The target is a DUF4913 domain-containing protein from Streptomyces.

Target sequence: MPTMSAEHPEDPEVQEEPAPPTQPEADGTDEDDQEAESKPQFILYLDGAEYVQQLRRLTLWVHHVLLPVYGSEVTSSTPWCTRWWEHAEAVVRLHGLWLAWGDLTGPGSDALGPATWHRDHLTSVMNTLRGTDGPFAGCKPGIHRKSDPFPIGEADPFAP

Starting minibinder: QEKISRDEYILQMWFNFLEFLKKLIKKEAKNMSENEKKKLYEEAEEFLEEMRDPLSKLLKKLYGMSEEEFKEKFKKYIREIFGEEFLDQ

Structure prediction before any mutation:
Amino acid sequence: MPTMSAEHPEDPEVQEEPAPPTQPEADGTDEDDQEAESKPQFILYLDGAEYVQQLRRLTLWVHHVLLPVYGSEVTSSTPWCTRWWEHAEAVVRLHGLWLAWGDLTGPGSDALGPATWHRDHLTSVMNTLRGTDGPFAGCKPGIHRKSDPFPIGEADPFAP
Amino acid sequence: QEKISRDEYILQMWFNFLEFLKKLIKKEAKNMSENEKKKLYEEAEEFLEEMRDPLSKLLKKLYGMSEEEFKEKFKKYIREIFGEEFLDQ
Repeated sequence: MPTMSAEHPEDPEVQEEPAPPTQPEADGTDEDDQEAESKPQFILYLDGAEYVQQLRRLTLWVHHVLLPVYGSEVTSSTPWCTRWWEHAEAVVRLHGLWLAWGDLTGPGSDALGPATWHRDHLTSVMNTLRGTDGPFAGCKPGIHRKSDPFPIGEADPFAP
Repeated sequence: QEKISRDEYILQMWFNFLEFLKKLIKKEAKNMSENEKKKLYEEAEEFLEEMRDPLSKLLKKLYGMSEEEFKEKFKKYIREIFGEEFLDQ
């Protein structure tokens, strides 16, 4: 049975991912060979310093990888909040997307992982977040950027 | 208001997050032991280091800012936001 491309063209089986996502980068020693695949630390379980740590790591990925490549122009029909981390739904959905990205496109992943991530996870999350009935729909106008019109106010974003 | 390009949007989000991060660190540190505070500050410093290159490239693209100018202005900005001791850590 050749498995090159016709592994399972049907949708249901391709979307099954039995392996848990690998944590993008666990701090500490070599821990992946011990705690029964210690459960991914989904950000909903976290508070305090661990929440801050995961939110910072997520923000790096969102701003450095996700939006520069996949972010489209912001419009009323495709909103995106400049303070997205203040929307709990966005945080948890993007964290899940990032964990899936690590699992499906990281070292040791299947060659089909990137295509699976694009089709099954990226599209779903971005359509949900950027929908007109999604979490960003009511706050996109940048209404509260008046105190710091940072890139639009002046030529030097570091100006006093 | 003027239309904001994707790059300008991302730049605004970087700076919005820096202000949020300052507030969050200050709030969380109040209830932390010295070891926990040290770890929190080390994580913040790592974040600032990792965002420097993308931020520098974005500012060069949008405003023509040189790497030397960016280094000086970023250092001054972080000092103003987080204080001198943060930079000396």

Every structure and outcome below is a computed prediction, and none has been measured in the lab.

## Variant 1: Leu24

Problem: Binder Leu24, in helix 1, rests against target Val52. Statement: Leu24→Tyr would impair recognition of the target. True?

Solution: Not true; predicted recognition stays about steady. Tyr24 keeps Val52 and reaches target Tyr51 and the Gly48 backbone, but the binder shifts and its Phe47 leaves target Leu60. Gains and losses may cancel. The starting design remains the running best.

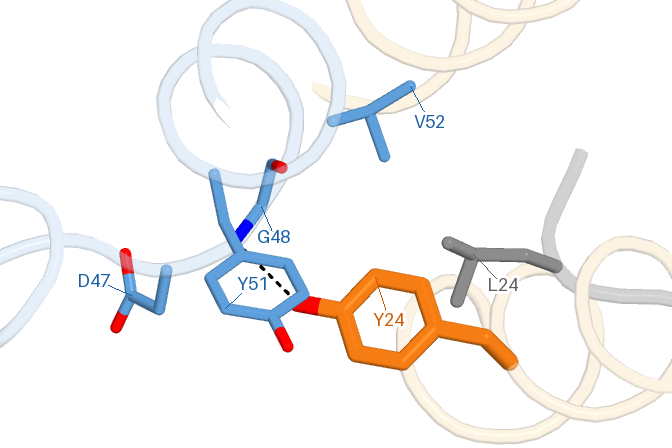
Leu24→Tyr near target Gly48, Tyr51 and Val52, with the old side chain gray, the new one orange and target residues blue. Here and below, any dashes link polar atoms that lie close in one sampled model; the description keeps to bonds found in a majority of the models.

## Variant 2: Phe74 and Tyr77

Problem: Neither of these binder residues in helix 3 touches the target consistently. True or false: Phe74→Tyr/Tyr77→Phe would boost affinity.

Solution: False; predicted affinity goes down, and the binder finds no reliable placement. The contacts don't explain why. The edits are dropped.

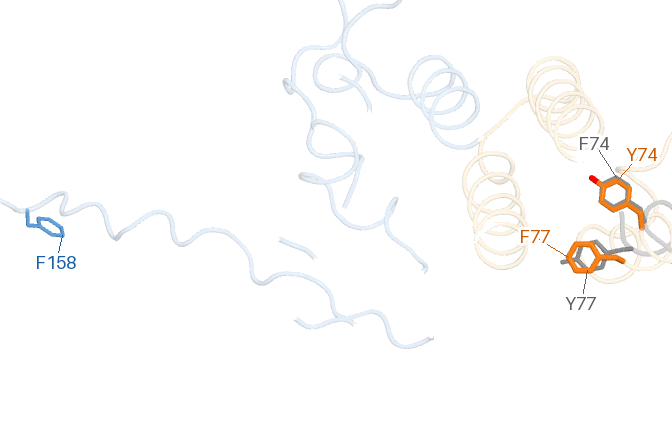
Phe74→Tyr/Tyr77→Phe with target Phe158.

## Variant 3: Tyr9, Leu11 and Phe70

Problem: Binder Tyr9 lies against target Val74, Trp80 and Thr82 and hydrogen-bonds to the Trp80 backbone. Binder Leu11 and Phe70 have no lasting target contacts. Is Tyr9→Lys/Leu11→Lys/Phe70→Gln a gain-of-affinity change?

Solution: No, it sharply reduces predicted affinity and leaves the binding position uncertain. Losing the Tyr9 ring may matter, but three hydrophobic side chains go at once, which could also unsettle the fold. None of the edits is kept.

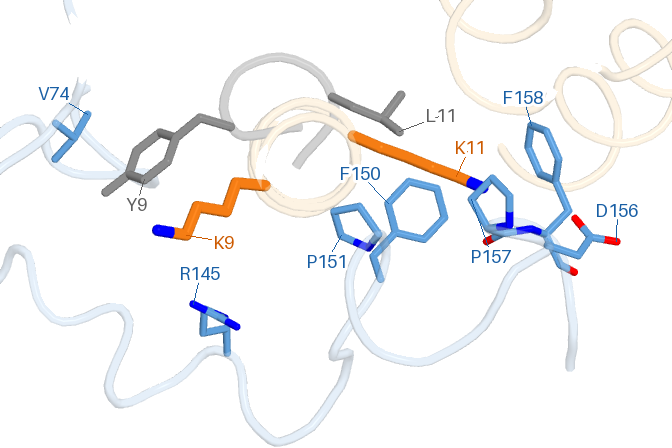
Tyr9→Lys/Leu11→Lys, overlaid on the earlier pose, near target Val74, Phe150 and Phe158.

## Variant 4: Phe15

Problem: Binder Phe15, in helix 1, has no regular partner on the target. Explain briefly how Phe15→Met changes binding.

Solution: It leaves predicted binding about as is. Met15 finds no partner either, so there is probably little at stake in this pose. Phe15 stays.

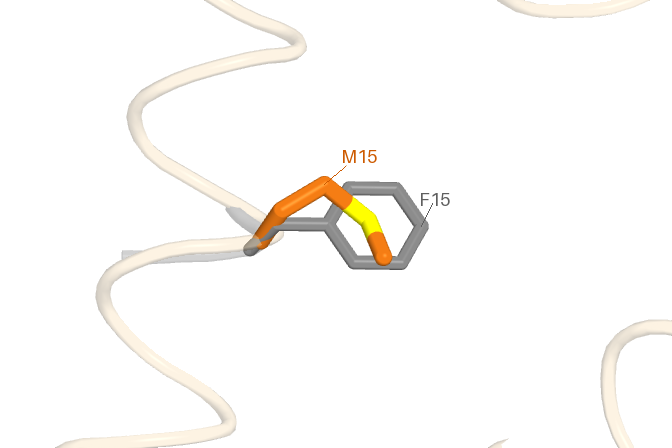
Phe15→Met, with no target residue close enough to draw.

## Variant 5: Ile4

Problem: Ile4, in the binder's opening loop, makes no stable target contact. Statement: Ile4→Tyr would impair recognition. True?

Solution: Not true; recognition is predicted to improve. Tyr4 reaches target Pro141, although binder Tyr9 lets go of target Trp80. Aromatic rings often sit well against proline, and the longer reach may explain the gain. This becomes the running best.

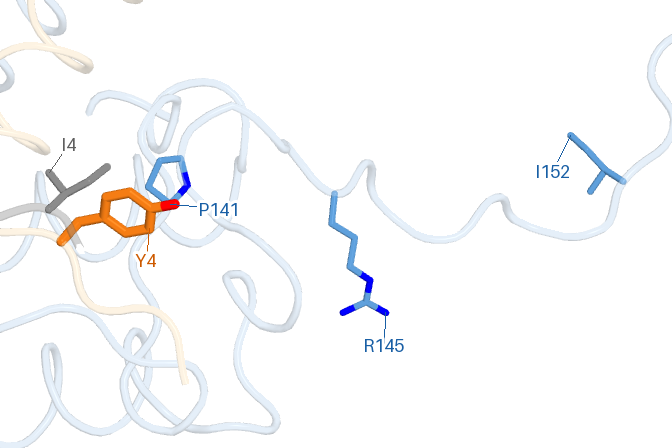
Ile4→Tyr near target Pro141, Arg145 and Ile152.

## Variant 6: Met13, Phe20 and Pro54

Problem: Binder Met13 nestles among target His63, Leu67, Trp80, Thr82 and Trp85. Binder Phe20 meets target Leu55 and Trp85, while binder Pro54 meets target His64. True or false: Met13→Tyr/Phe20→His/Pro54→His would boost affinity.

Solution: False; predicted affinity falls steeply, with no dependable pose. A rigid tyrosine may crowd the pocket, and histidine is a polar replacement for Phe20, but the effects can't be separated. The running best stands.

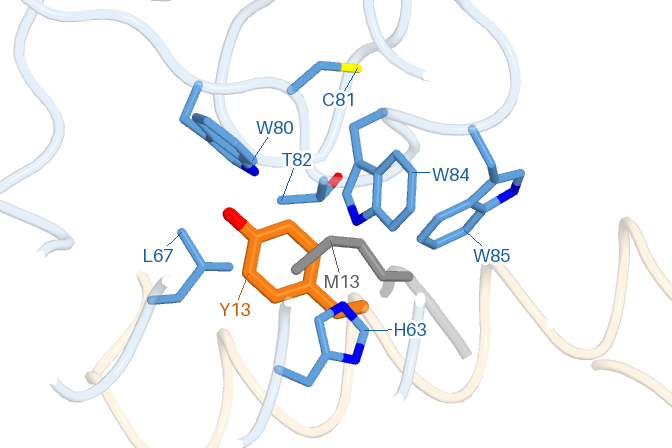
Met13→Tyr among target His63, Leu67, Trp80, Thr82 and Trp85.

## Variant 7: Glu2, Glu19 and Glu28

Problem: Binder Glu2 grazes target Val74, binder Glu28 grazes target Gly48, and binder Glu19 has no persistent contact. Is Glu2→Asp/Glu19→Tyr/Glu28→Ala a gain-of-affinity change?

Solution: No, predicted affinity is essentially unchanged. None of the new residues engages the target, suggesting these positions are peripheral. The binder shifts and its Tyr4 leaves target Pro141, so that contact may be dispensable. The edits are not retained.

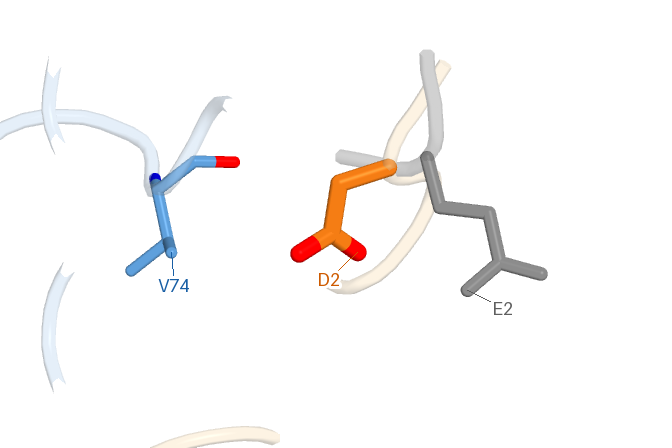
Glu2→Asp beside target Val74.

## Variant 8: Phe47

Problem: Binder Phe47, in helix 2, lies against target Arg56 and Leu60. Explain briefly how Phe47→Val changes binding.

Solution: It severely erodes predicted binding, and no convincing pose emerges. Valine is hydrophobic but probably too short to cover the same surface, and it suits helices less well. Phe47 stays.

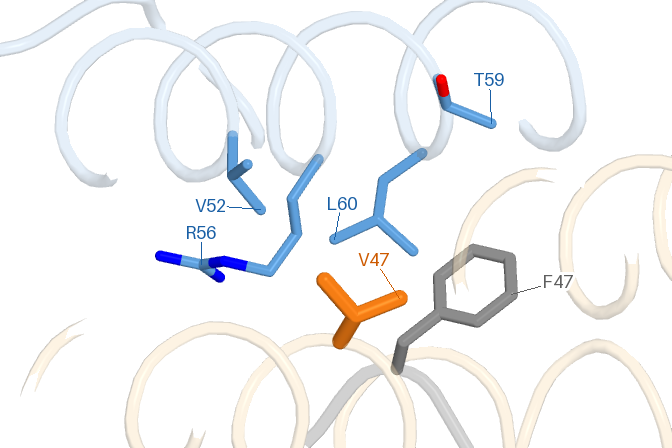
Phe47→Val facing target Arg56 and Leu60.

## Variant 9: Tyr9, Phe17 and Glu43

Problem: Binder Tyr9 now touches target Val74, Thr82 and Pro141, and binder Phe17 touches target Leu55, Thr59 and Trp85. Binder Glu43 hydrogen-bonds to target Gln53 and forms a salt bridge with target Arg56. Statement: Tyr9→Leu/Phe17→Arg/Glu43→Arg would impair recognition. True?

Solution: True, predicted recognition is badly impaired, and the binder cannot be placed with confidence. Arg17 would bring charge into a largely hydrophobic patch and Arg43 could repel target Arg56, though no edit is isolated. All are discarded.

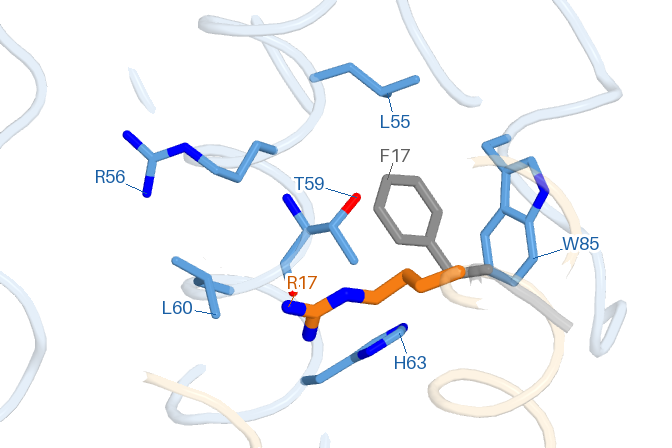
Phe17→Arg, overlaid on the earlier pose, near target Leu55, Thr59 and Trp85.

## Variant 10: Phe47 again

Problem: Binder Phe47 still spans target Arg56 and Leu60. True or false: Phe47→Glu would boost affinity.

Solution: False; predicted affinity goes down, though less than with valine. Glu47 forms a salt bridge with Arg56 but misses Leu60, and as the pose moves, binder Leu40 leaves target Val52. The charge pair seems to replace only part of what a broad ring provides. Phe47 stays.

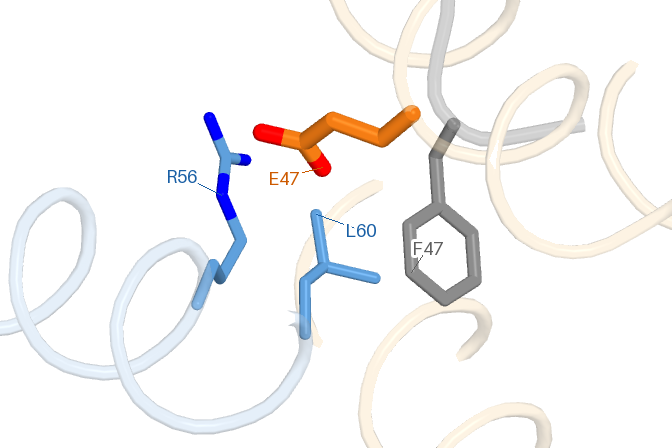
Phe47→Glu with target Arg56 and Leu60.

## Variant 11: Phe17 and Leu21

Problem: Binder Phe17 sits against target Leu55, Thr59 and Trp85, while binder Leu21 just brushes target Val52. Is Phe17→Leu/Leu21→Ala a gain-of-affinity change?

Solution: No, it reduces predicted affinity, and the pose becomes uncertain. Both side chains shrink, possibly leaving gaps at the interface or within the binder. The pair is set aside.

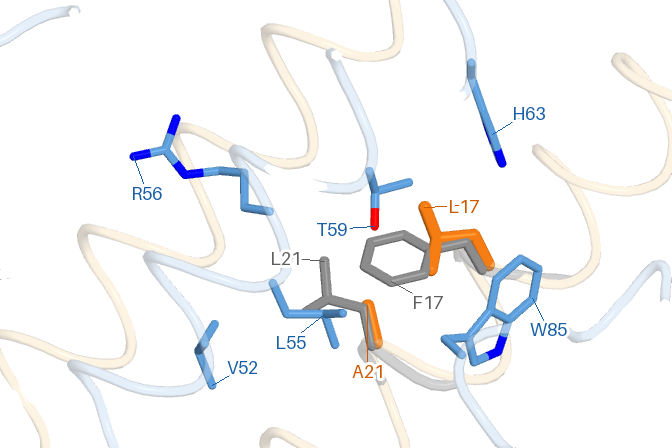
Phe17→Leu/Leu21→Ala near target Val52, Leu55, Thr59 and Trp85.

## Variant 12: Met13 and Pro54

Problem: Binder Met13 occupies the pocket of target His63, Leu67, Trp80, Thr82 and Trp85, and binder Pro54 touches target His64. Explain briefly how Met13→Gln/Pro54→Gln changes binding.

Solution: It boosts predicted binding. In a shifted pose, Gln13 hydrogen-bonds to target His63 and Trp80, while Gln54 keeps His64 and bonds to the His63 backbone. Glutamine is about as slender as methionine but can satisfy the pocket's polar groups, which may explain the gain. The edits share the credit, and this becomes the running best.

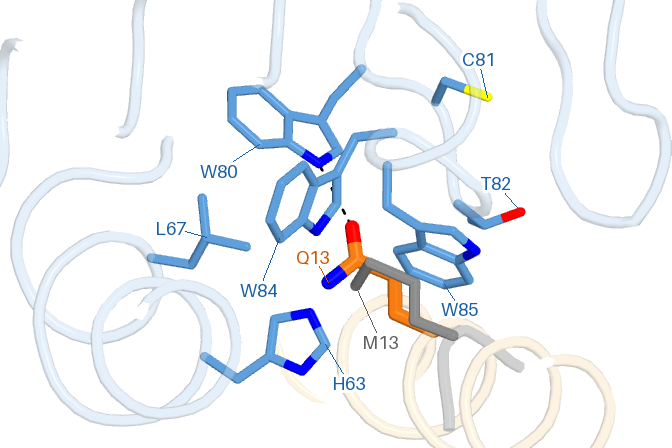
Met13→Gln among target His63, Trp80, Thr82 and Trp85.

## Variant 13: Gln12, Glu50 and Met51

Problem: Binder Gln12 touches target Thr82, binder Glu50 touches target Leu60, and binder Met51 skims target Leu60 and His64. Statement: Gln12→Ile/Glu50→Ser/Met51→Ala would impair recognition. True?

Solution: Not true; modelled recognition improves. Ile12 adds target Phe158, Ser50 keeps Leu60 and bonds to His64 through its backbone, and Ala51 remains marginal. The binder shifts, bringing its Phe15 onto target Pro151 and its Asn16 into a hydrogen bond with target Arg83. Extra hydrophobic contact and a less bulky helix 2 may both help. All three edits enter the running best.

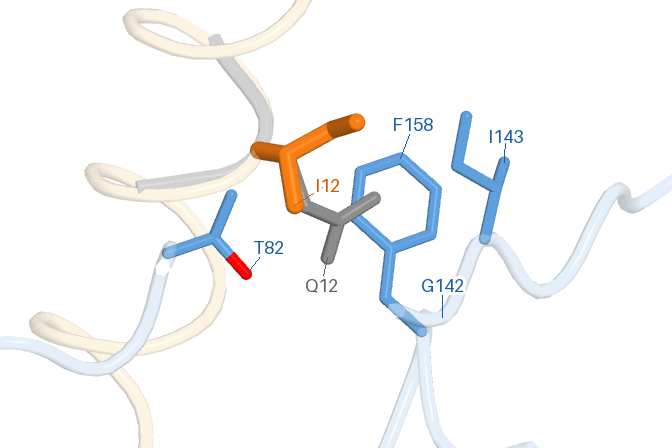
Gln12→Ile near target Thr82 and Phe158.

## Variant 14: Glu28, Leu40 and Met65

Problem: Binder Glu28 and Leu40 currently lack firm target contacts, while Met65, in a binder loop, touches target Phe150. True or false: Glu28→Leu/Leu40→Glu/Met65→Ile would boost affinity.

Solution: False; predicted affinity drops. Leu28 gains target Gly48 and Val52, and Glu40 pairs with target Arg56, but Ile65 loses Phe150. As the pose shifts, binder Gln13 trades its bond to target His63 for one to Trp84, and binder Phe15 leaves target Pro151. The losses seem to outweigh the additions, and nothing carries forward.

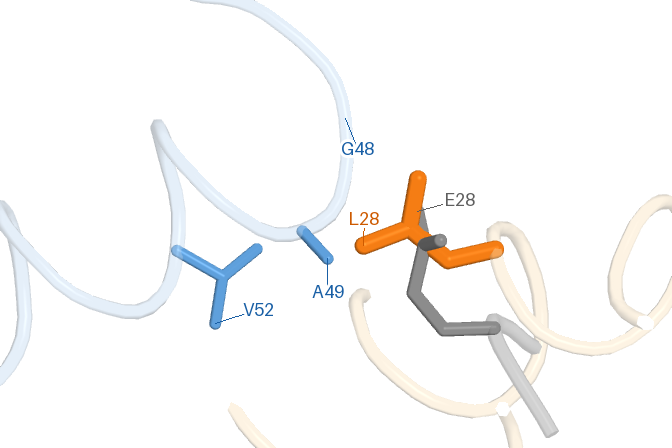
Glu28→Leu near target Gly48, Ala49 and Val52.

## Variant 15: Leu40

Problem: Binder Leu40, in helix 2, touched target Val52 in earlier designs but no longer does so consistently. Is Leu40→Glu alone a gain-of-affinity substitution?

Solution: No, it greatly reduces predicted affinity. The salt bridge with target Arg56 forms again, but the pose changes: binder Trp14 loses target Thr59 and binder Ser50 loses target Leu60. The new charge may pull the helices out of position, an effect the companion edits in variant 14 perhaps softened. Leu40 stays.

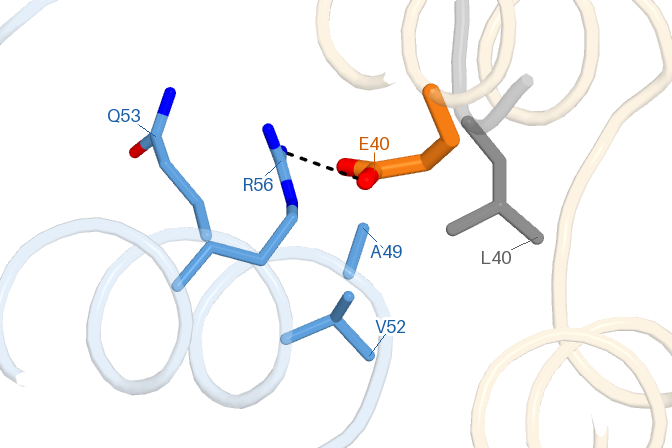
Leu40→Glu near target Val52, Gln53 and Arg56.

## Variant 16: Trp14

Problem: Binder Trp14, in helix 1, covers target Thr59, His63 and His64. Explain briefly how Trp14→Tyr changes binding.

Solution: It strongly erodes predicted binding. Tyr14 keeps both histidines and hydrogen-bonds to His64, but loses Thr59. The binder shifts, breaking the links from its Phe15, Asn16 and Ser50 to target Pro151, Arg83 and His64, respectively. Tryptophan's larger ring probably holds the helix in place, and it is kept.

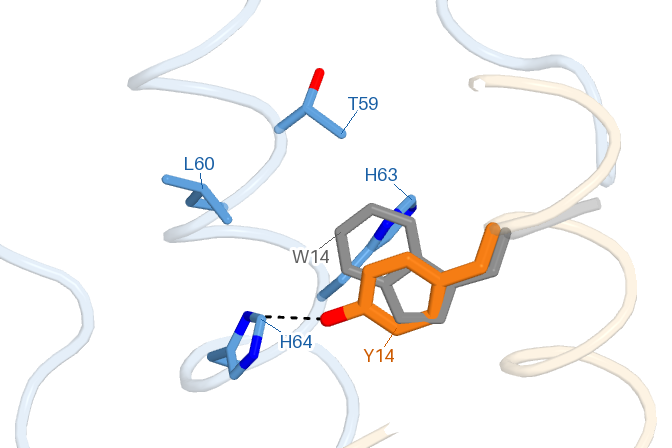
Trp14→Tyr against target Thr59, Leu60, His63 and His64.

## What this target wants

The overall best is variant 13, carrying Ile4→Tyr/Gln12→Ile/Met13→Gln/Glu50→Ser/Met51→Ala/Pro54→Gln. It is predicted to bind far better than the starting design, with a confidently modelled interface.

Final sequence: QEKYSRDEYILIQWFNFLEFLKKLIKKEAKNMSENEKKKLYEEAEEFLESARDQLSKLLKKLYGMSEEEFKEKFKKYIREIFGEEFLDQ

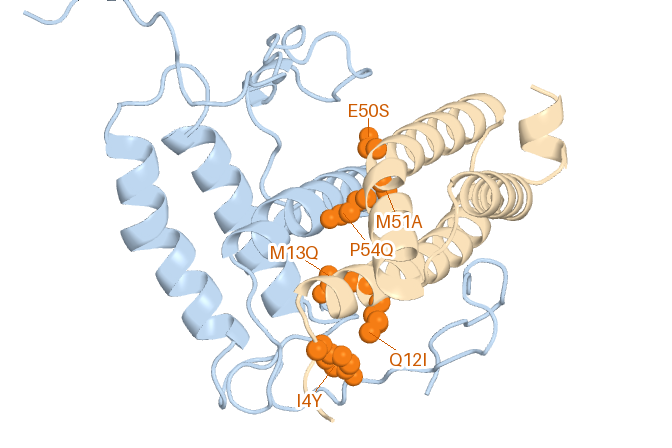
The final complex, with the target pale blue, the binder pale orange and side chains that differ from the start as orange spheres.

The predictions favor large aromatics along the target helix running from Val52 to His64. Binder Trp14 covers target Thr59 and both histidines, and binder Phe47 covers target Arg56 and Leu60; single edits support both choices. Binder Phe17 and Phe20 meet target Leu55 and Trp85, though they were only edited in combinations.

Beside these, slender polar side chains are favored. Binder Gln13 bonds to target His63 and Trp80, Gln54 to the His63 backbone, and Asn16 to target Thr82 and Arg83. Binder Glu43 pairs with target Arg56, and the small Ser50 fits against target Leu60.

The target's loops mostly take aromatic or hydrophobic partners. Binder Tyr4, in the final pose, and Tyr9 lie against target Val74, while binder Ile12, Phe15, Leu59, Met65 and Tyr77 cover the stretch from target Phe150 to Phe158.

The predictions argue against shrinking binder Trp14 or Phe47, stripping several hydrophobic residues at once, and placing glutamate at binder position 40 or 47. Here a new salt bridge or hydrogen bond does not appear to repay the loss of a snug fit.